# A minibinder against a DUF4224 domain-containing protein

A tyrosine on a β-strand sits at the centre of the binding site on the target, a DUF4224 domain-containing protein from Comamonas. In the starting design, a 94-residue minibinder pairs its fourth strand with that target strand, while side chains from its three helices gather around the aromatic ring. All structures and binding outcomes described here are computed, and none of these binders has been made or assayed.

Target sequence: MSTFLTPDEIRELTGIARGKAGKTREMLQAAALRTMKIPFYLNAVGRPIVTRHSIEGQAIPEVSTATWEPAFSHG

Starting binder sequence: QSSYRSATRIVLDKNGNPVTLHIEEEDGDVELNAYDKDGKFLPRIESPGSKAAARELVRELKEALKDPEERAKLGAVDVGVLASALALADAFLQ

The predicted pose of the binder on its target:
């Protein structure tokens, strides 16, 4: 059990995978969290830390299925 | 009338250098910041739109500091400064 979302989960939650326009990925992720009204801790190097409890009701706890292509078909 | 309040506390980091902790609430938005002598932001907390959500995050961070495995997930952190920031936030948010 992990109290905090992983970096991959933060990327999925915010939809932000890279920086742009002179802003780092982490700056953009924090701005997205702010807009989504999700509380976060920003550590000394600027990485956002979010707890699973703070996103209650969102379907993040399930393992990402991004690596699992159309499951059944072999036909 | 505007709903704005704040509190400030100065603490010493692990090296004896002063760190200013400032927490404010404006219209339900909670923000805690830490500043050193050079004005840099150190760890901070943002909780837009909910005092209750801020209280919950503070509680979970305090719990994480008690568990070395969870504490490591916060990255490099001056534990004393963070603990002081969380104590200020807890008192401020009740």
């Amino acid at each position: 059990m992990s109290t905090f979302l992983t970096p991959d989960e933060i990327r999925e939650l915010t939809g932000i995978a890279r920086g742009k326009a002179g802003k780092t990925r982490e700056m953009l992720q924090a701005a997205a969290l702010r807009t989504m009204k999700i509380p976060f801790y920003l550590n000394a190097v600027g990485r956002p830390i979010v707890t699973r409890h703070s996103i209650e009701g969102q379907a993040i706890p399930e393992v990402s299925t991004a690596t699992w292509e159309p499951a059944f078909s072999h036909g | 009338q505007s709903s704005y309040r704040s509190a400030t506390r100065i603490v010493l980091d692990k090296n004896g250098n002063p760190v200013t902790l400032h927490i404010e609430e404006e219209d339900g938005d909670v923000e805690l910041n830490a500043y050193d002598k050079d004005g840099k932001f150190l760890p901070r907390i943002e909780s837009p739109g909910s005092k209750a959500a801020a209280r919950e995050l503070v509680r979970e961070l305090k719990e994480a500091l008690k568990d070395p495995e969870e504490r490591a997930k916060l990255g490099a952190v001056d534990v004393g400064v963070l603990a002081s920031a969380l104590a200020l936030a807890d008192a401020f948010l009740q």

The tyrosine is target Tyr41. Target Phe4, Pro39 and Phe40 extend the nonpolar surface, and target Ser2, Thr3, Arg34, Thr51 and His53 provide a polar border. Each candidate makes one or two substitutions in the running best, which is initially the starting binder. Substitutions carry forward only when their candidate becomes the running best.

## The paired strand and the helices around the tyrosine

The first candidate, Arg44Val/Ile45Val, is less likely to bind, by the model. Both positions lie on the binder's pairing strand. Val44 keeps the backbone hydrogen bond to target Leu42 and removes a positive charge near target Arg34, but its packing shifts from target Leu42 to Tyr41. The shorter Val45 only grazes the tyrosine that Ile45 rested against. Poorer packing may outweigh any relief of repulsion, although the two substitutions cannot be judged separately.

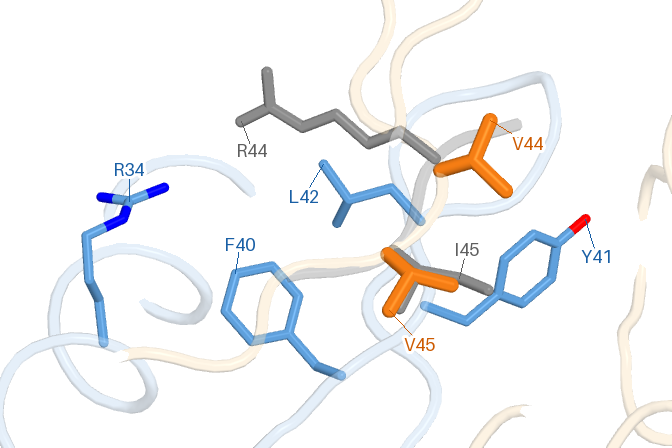
Arg44Val/Ile45Val beside target Arg34, Phe40, Tyr41 and Leu42, with old side chains in gray, new ones in orange and target residues in blue. Throughout, dashed lines are the polar contacts of just the one model drawn; the text follows the consensus of the predictions, so the two can differ.

With Ser47Thr/Leu74Glu, the modelled interface deteriorates sharply, and the binder can no longer be placed reliably. In the running best, Ser47 lies against target Pro39, while Leu74, on the second helix, contacts target Phe4 and Tyr41. Burying a carboxylate among aromatic rings is a plausible cause, since it must shed water without gaining a countercharge, but the branched threonine may contribute.

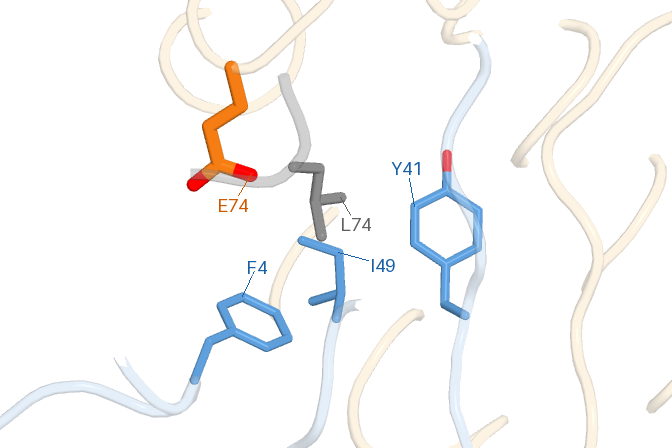
Leu74Glu, with the variant laid onto the earlier design's pose, beside target Phe4, Tyr41 and Ile49.

Ser47Tyr alone makes the binder far less likely to bind, by the model. The small serine on the pairing strand fits against target Pro39, whereas the tyrosine makes only glancing contact with it. A larger side chain need not bury more surface, and this position probably lacks room for a ring facing the target.

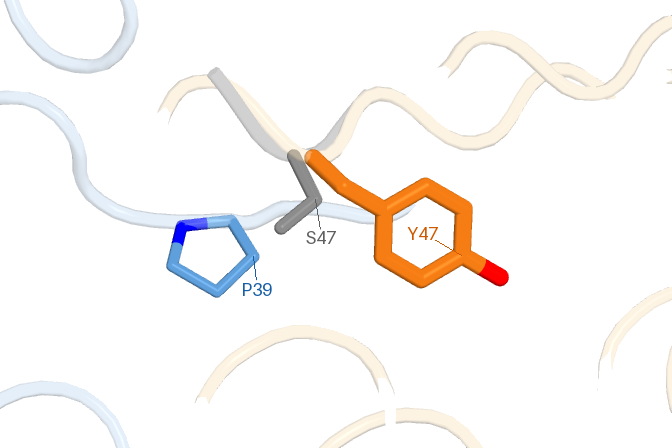
Ser47Tyr next to target Pro39.

Glu46Asp/Leu82Ile leaves the modelled interface about the same, so the running best stands. On the strand, Asp46 preserves both the salt bridge to target Arg34 and the backbone hydrogen bond to target Phe40, despite its shorter reach. On the third helix, Ile82 meets target Tyr41 more lightly than leucine did. Binder Leu74 also loses its backbone hydrogen bond to target Asn43, with no apparent net cost.

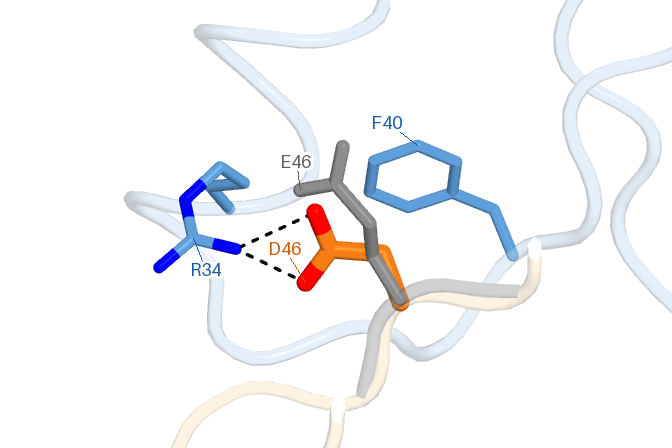
Glu46Asp, with the old binder laid onto the new pose, beside target Arg34 and Phe40.

For Ile45Ala/Leu82Ala, the model makes binding less likely. Both original side chains lean on target Tyr41, one from the strand and one from the third helix. Ala45 scarcely reaches the ring, and Ala82 has no lasting contact with the target. The likely cost is a less fully covered tyrosine, though the share due to each truncation is unknown.

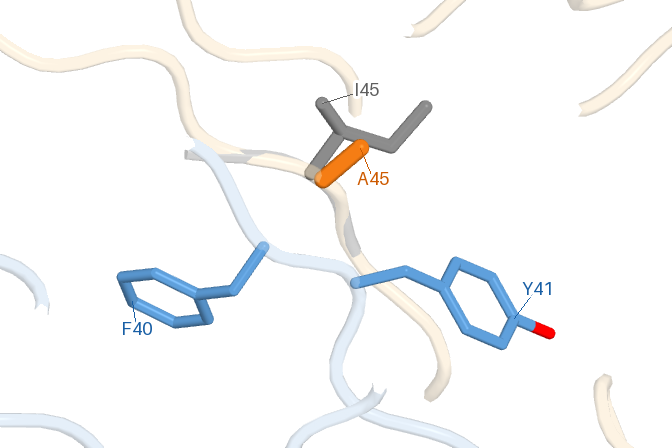
Ile45Ala beside target Phe40 and Tyr41.

Leu74Lys causes a large deterioration of the modelled interface, leaving no dependable binding orientation. Here the leucine that spans target Phe4 and Tyr41 is changed on its own. Lysine has a long hydrocarbon stem, but it ends in a charge. Taken with the earlier glutamate candidate, this suggests that the aromatic patch accommodates charge of either sign poorly.

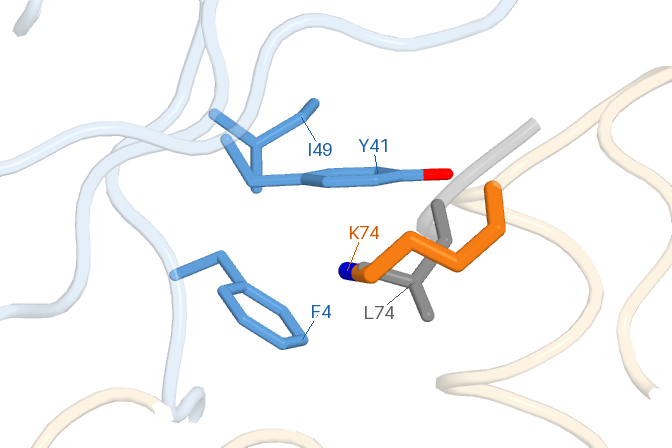
Leu74Lys, with the variant laid onto the earlier design's pose, near target Phe4, Tyr41 and Ile49.

## The aromatic patch and the arginine flank

The candidate Gly49Tyr/Ala64Tyr is much less likely to bind, by the model, and its position on the target becomes uncertain. Binder Gly49 is a loop residue with no persistent target contact, while Ala64, on the first helix, sets its methyl group against target Phe4. A tyrosine could crowd that contact, or replacing glycine could strain the loop. The paired change does not distinguish these explanations.

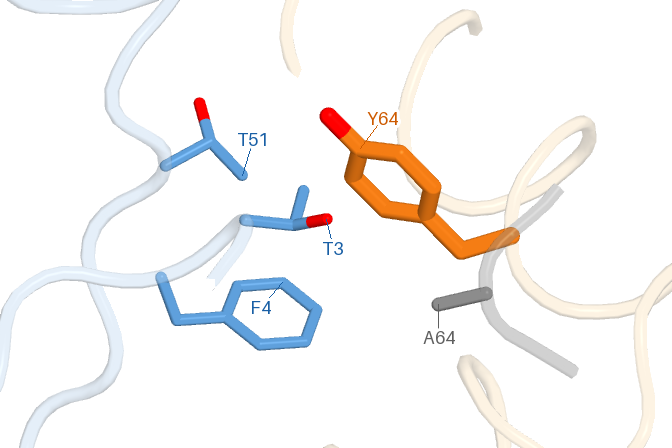
Ala64Tyr among target Thr3, Phe4 and Thr51.

Under Arg44Glu/Asp90Glu, the modelled interface deteriorates severely, and no trustworthy arrangement of the complex remains. Binder Arg44 lies near target Arg34, so reversing its charge might seem helpful. However, it also lies along target Leu42 and pairs with that residue's backbone. Binder Asp90, on the third helix, makes no regular contact with the target. These contacts do not explain so large a loss, and a simple charge argument would have pointed the other way.

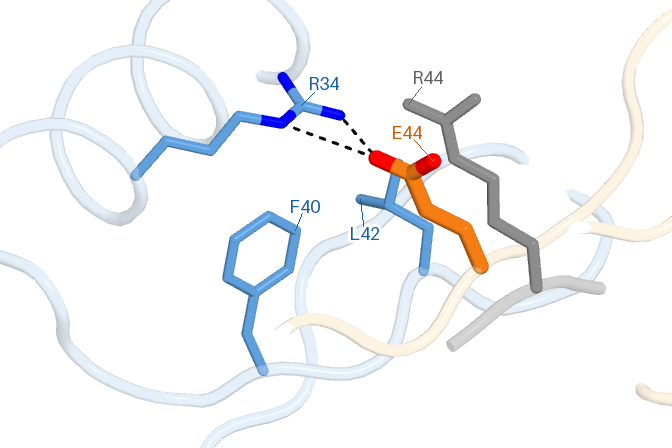
Arg44Glu near target Arg34, Phe40 and Leu42.

Pro48Leu lowers the modelled likelihood of binding. At the end of the pairing strand, proline nestles against target Arg34 and Lys37, and leucine retains only the arginine contact. New contacts from binder Gly75 and Val77 to target Ala44 do not compensate. The compact proline ring may fit this spot better, or help hold the end of the strand in shape.

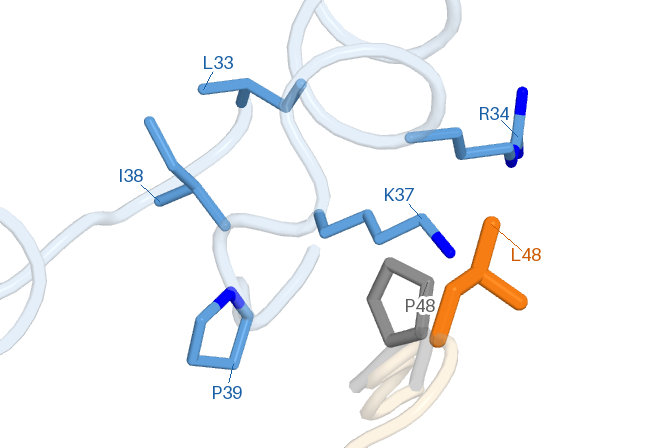
Pro48Leu beside target Leu33, Arg34, Lys37, Ile38 and Pro39.

When Arg44Phe/Glu70Gln is introduced, the modelled interface deteriorates. Phe44 retains the packing and backbone bond to target Leu42 while removing the like charge near target Arg34. On the second helix, however, Gln70 gives up the hydrogen bonds that glutamate made to the side chain and backbone of target Thr3. That loss is the more visible explanation, but neither substitution is tested alone.

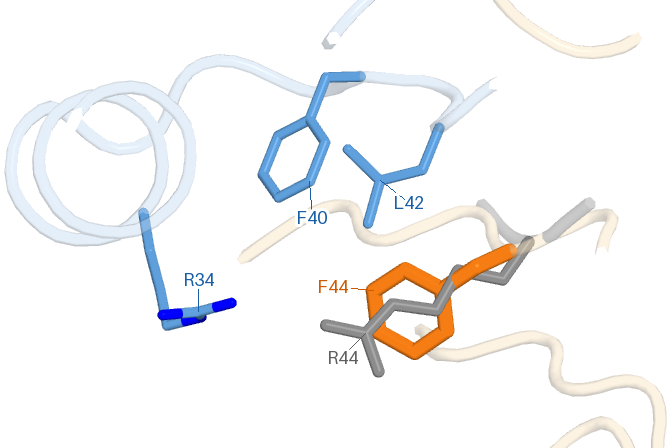
Arg44Phe near target Arg34, Phe40 and Leu42.

## The face of the first helix

Glu46Asp/Leu61Val is about as likely to bind as the running best, by the model, and is not carried forward. Asp46 again holds the salt bridge to target Arg34. Binder Leu61 contacts target Phe4 and Tyr41, whereas Val61 merely brushes the tyrosine, and binder Glu70 gains a hydrogen bond to target Ser2. In this combination, a modestly smaller hydrophobic residue appears tolerable.

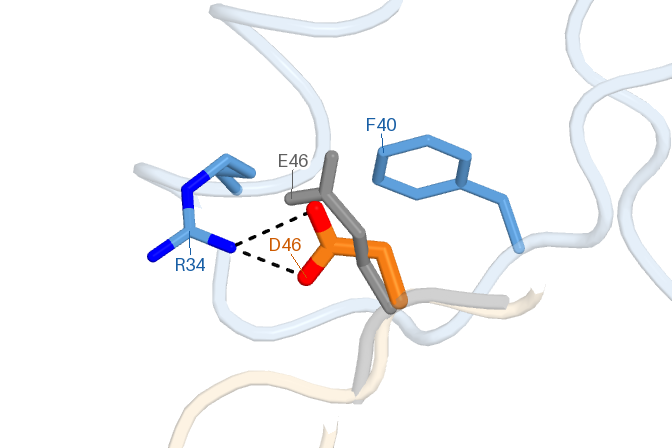
Glu46Asp beside target Arg34 and Phe40.

With Leu61Ala, the modelled interface deteriorates. Alanine keeps no stable contact with either target Phe4 or Tyr41, and a new contact between binder Val77 and target Ala44 does not make up the difference. Comparison with valine suggests that position 61 can lose a little bulk, but that a lone methyl group leaves the space beside the rings underfilled.

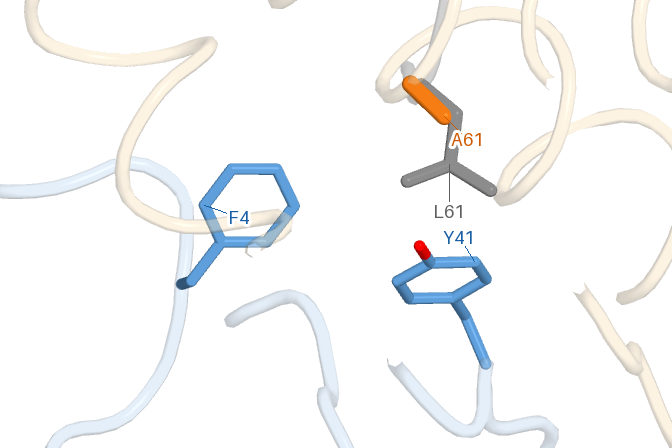
Leu61Ala beside target Phe4 and Tyr41.

Glu60Ser is more likely to bind, by the model, and becomes the running best. Glutamate on the first helix hydrogen-bonds to target Thr51 and lies against both it and target His53, while serine only skims target Phe4 and Thr51. The backbone hydrogen bond from binder Leu74 also moves from target Asn43 to Tyr41. The contacts alone do not explain the gain. One possibility is that partly burying the glutamate costs more than its hydrogen bond returns.

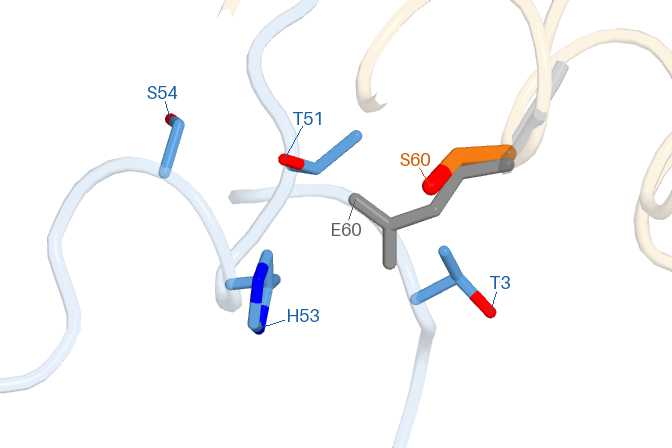
Glu60Ser among target Thr3, Thr51, His53 and Ser54.

## The pairing strand and its neighbouring loops

Adding Pro43Phe/Ala76Pro improves the modelled interface greatly, and both substitutions join Ser60 in the running best. Phe43 rests on target Tyr41, as proline did, while the light touch of loop position 76 moves from target Tyr41 to Ala44. The larger changes are nearby. Binder Leu42 gains a backbone hydrogen bond to target Ala44, and binder Phe41 settles against target Leu42 and Ala44, although binder Ile45 loses its packing on the tyrosine and Leu74 its hydrogen bond to it. Proline lacks an amide hydrogen and restricts the backbone, so removing it may let the strand pair further, while adding it to a loop may steady that loop. Neither substitution can be credited alone.

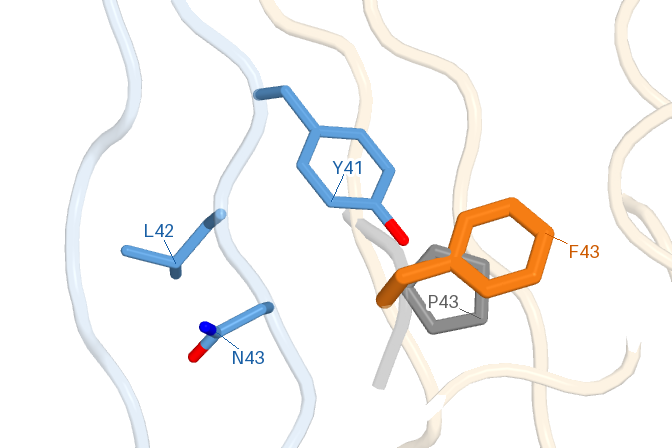
Pro43Phe beside target Tyr41, Leu42 and Asn43.

Against this running best, Glu46Thr/Leu74Phe is less likely to bind, by the model. Thr46 maintains backbone pairing with target Phe40 but cannot form the salt bridge to target Arg34, which binder Glu31 takes up instead. Phe74 still contacts target Phe4 and Tyr41, but lacks the backbone bond to target Asn43 that leucine makes in the running best. The missing acid, the bulkier ring or both could be responsible.

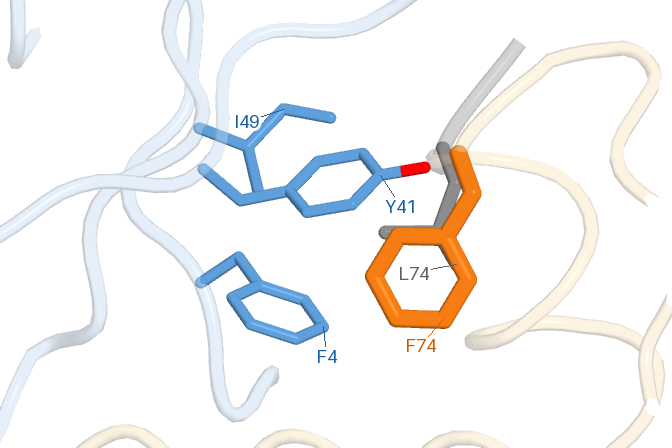
Leu74Phe among target Phe4, Tyr41 and Ile49.

## Helix contacts with the target's proline and amino terminus

The modelled interface, on introducing Leu57Met/Glu70Asn, deteriorates. Met57 keeps leucine's contacts with target Pro39 and Phe40 and reaches target Tyr41 as well, but neighbouring binder Ala53 parts from the proline. Asn70 retains a hydrogen bond to target Thr3 while losing those that glutamate now makes to target Ser2 and the Thr3 backbone. Either the shifted packing or the loss of the acid may outweigh the added contacts.

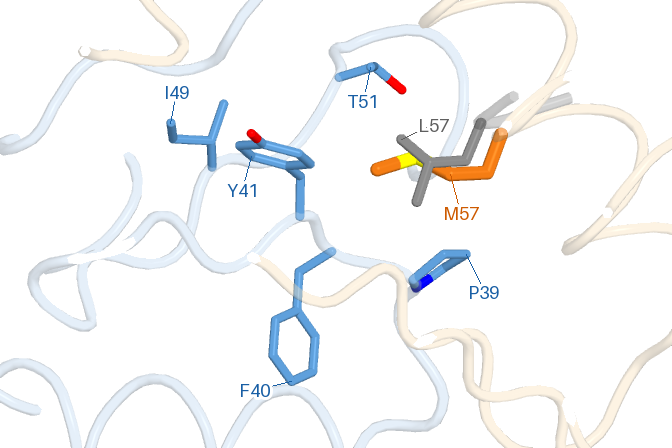
Leu57Met beside target Pro39, Phe40, Tyr41, Ile49 and Thr51.

Leu57Ala makes binding less likely, by the model. Alanine still touches target Pro39 but no longer reaches target Phe40, and binder Leu61, one helical turn away, loses contact with target Tyr41. Binder Ser47, Pro48 and Ser60 pick up contacts without restoring the result. Leucine probably helps seat the first helix on this nonpolar surface.

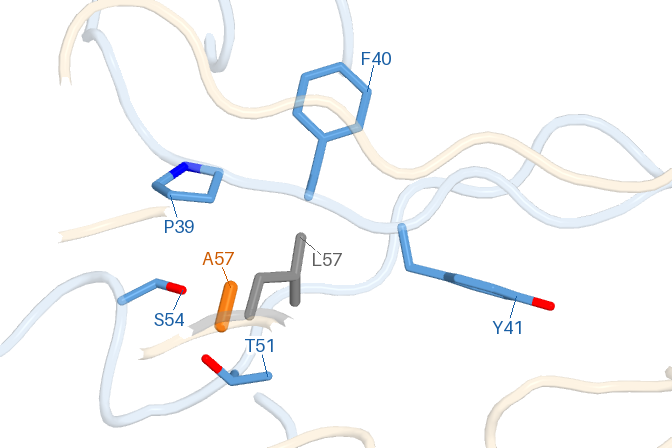
Leu57Ala beside target Pro39, Phe40, Tyr41, Thr51 and Ser54.

After Glu70Asp, the modelled interface is essentially unchanged, and the running best keeps its glutamate. Aspartate hydrogen-bonds to target Thr3 and lies against target Thr3 and Phe4, while the bonds from binder positions 70 and 73 to target Ser2 disappear, as does the bond to the target Thr3 backbone. The exact bonding pattern therefore seems adjustable. Charge may matter more, though both neutral amides were tried only alongside other substitutions.

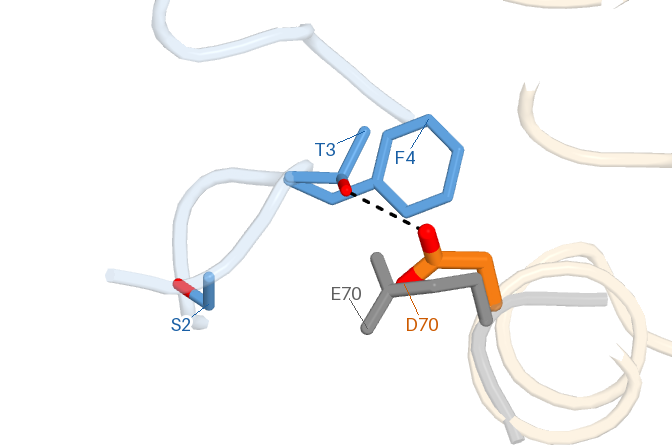
Glu70Asp near target Ser2, Thr3 and Phe4.

Ala64Met gives a candidate that is less likely to bind, by the model. Methionine reaches target Thr3 in addition to the Phe4 ring that alanine touches, but binder Leu61 loses its own contact with that ring. The longer side chain appears to displace a neighbour, which is consistent with the crowding proposed for tyrosine at this position.

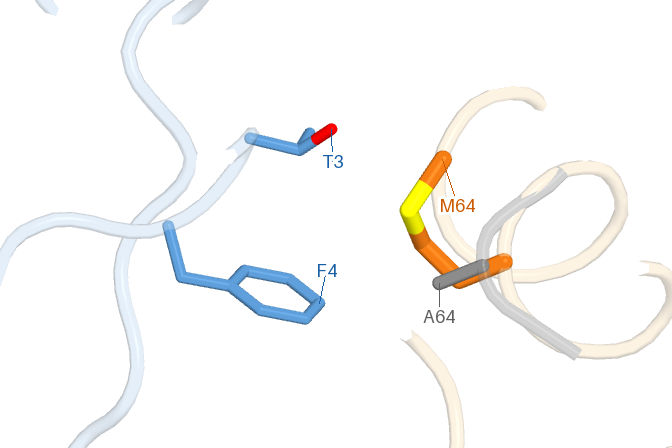
Ala64Met beside target Thr3 and Phe4.

## The whole interface

The best design overall carries Pro43Phe/Glu60Ser/Ala76Pro and is predicted to be far more likely to bind than the starting binder.

Final binder sequence: QSSYRSATRIVLDKNGNPVTLHIEEEDGDVELNAYDKDGKFLFRIESPGSKAAARELVRSLKEALKDPEERAKLGPVDVGVLASALALADAFLQ

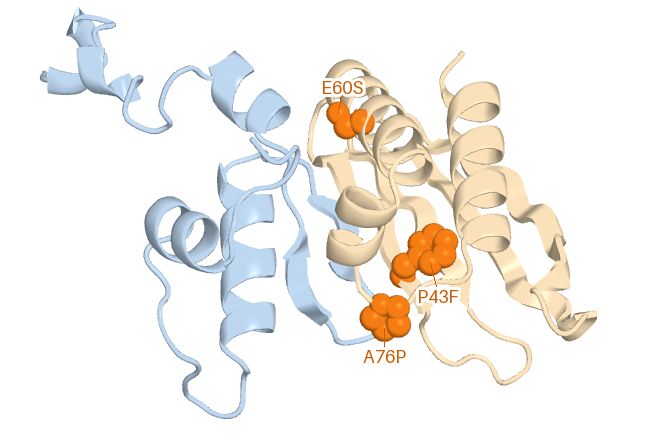
The whole final complex, with the target in pale blue, the binder in pale orange and side chains that differ from the start as orange spheres.

The predictions favor a binder whose strand pairs through positions 42, 44 and 46 with the backbone of target Ala44, Leu42 and Phe40. This extended pairing appears when Phe43 and Pro76 are present together. Around the strand, they favor aliphatic side chains over the target's rings: Leu74 and Leu61 on target Phe4 and Tyr41, Leu57 on target Pro39 and Phe40, and leucine or isoleucine at 82. Valine is tolerated at 61 in the combination tried.

At the border, the favored binder residues are an acid at 46 facing target Arg34, an acid at 70 facing target Thr3, proline at 48, and serine rather than glutamate at 60. No candidate that replaces binder Arg44 does as well, despite the positive charge nearby.

The changes to avoid, by these predictions, are a charge at binder position 74, bulky side chains at 47 or 64, and truncation to alanine at 57, at 61, or at 45 and 82 together.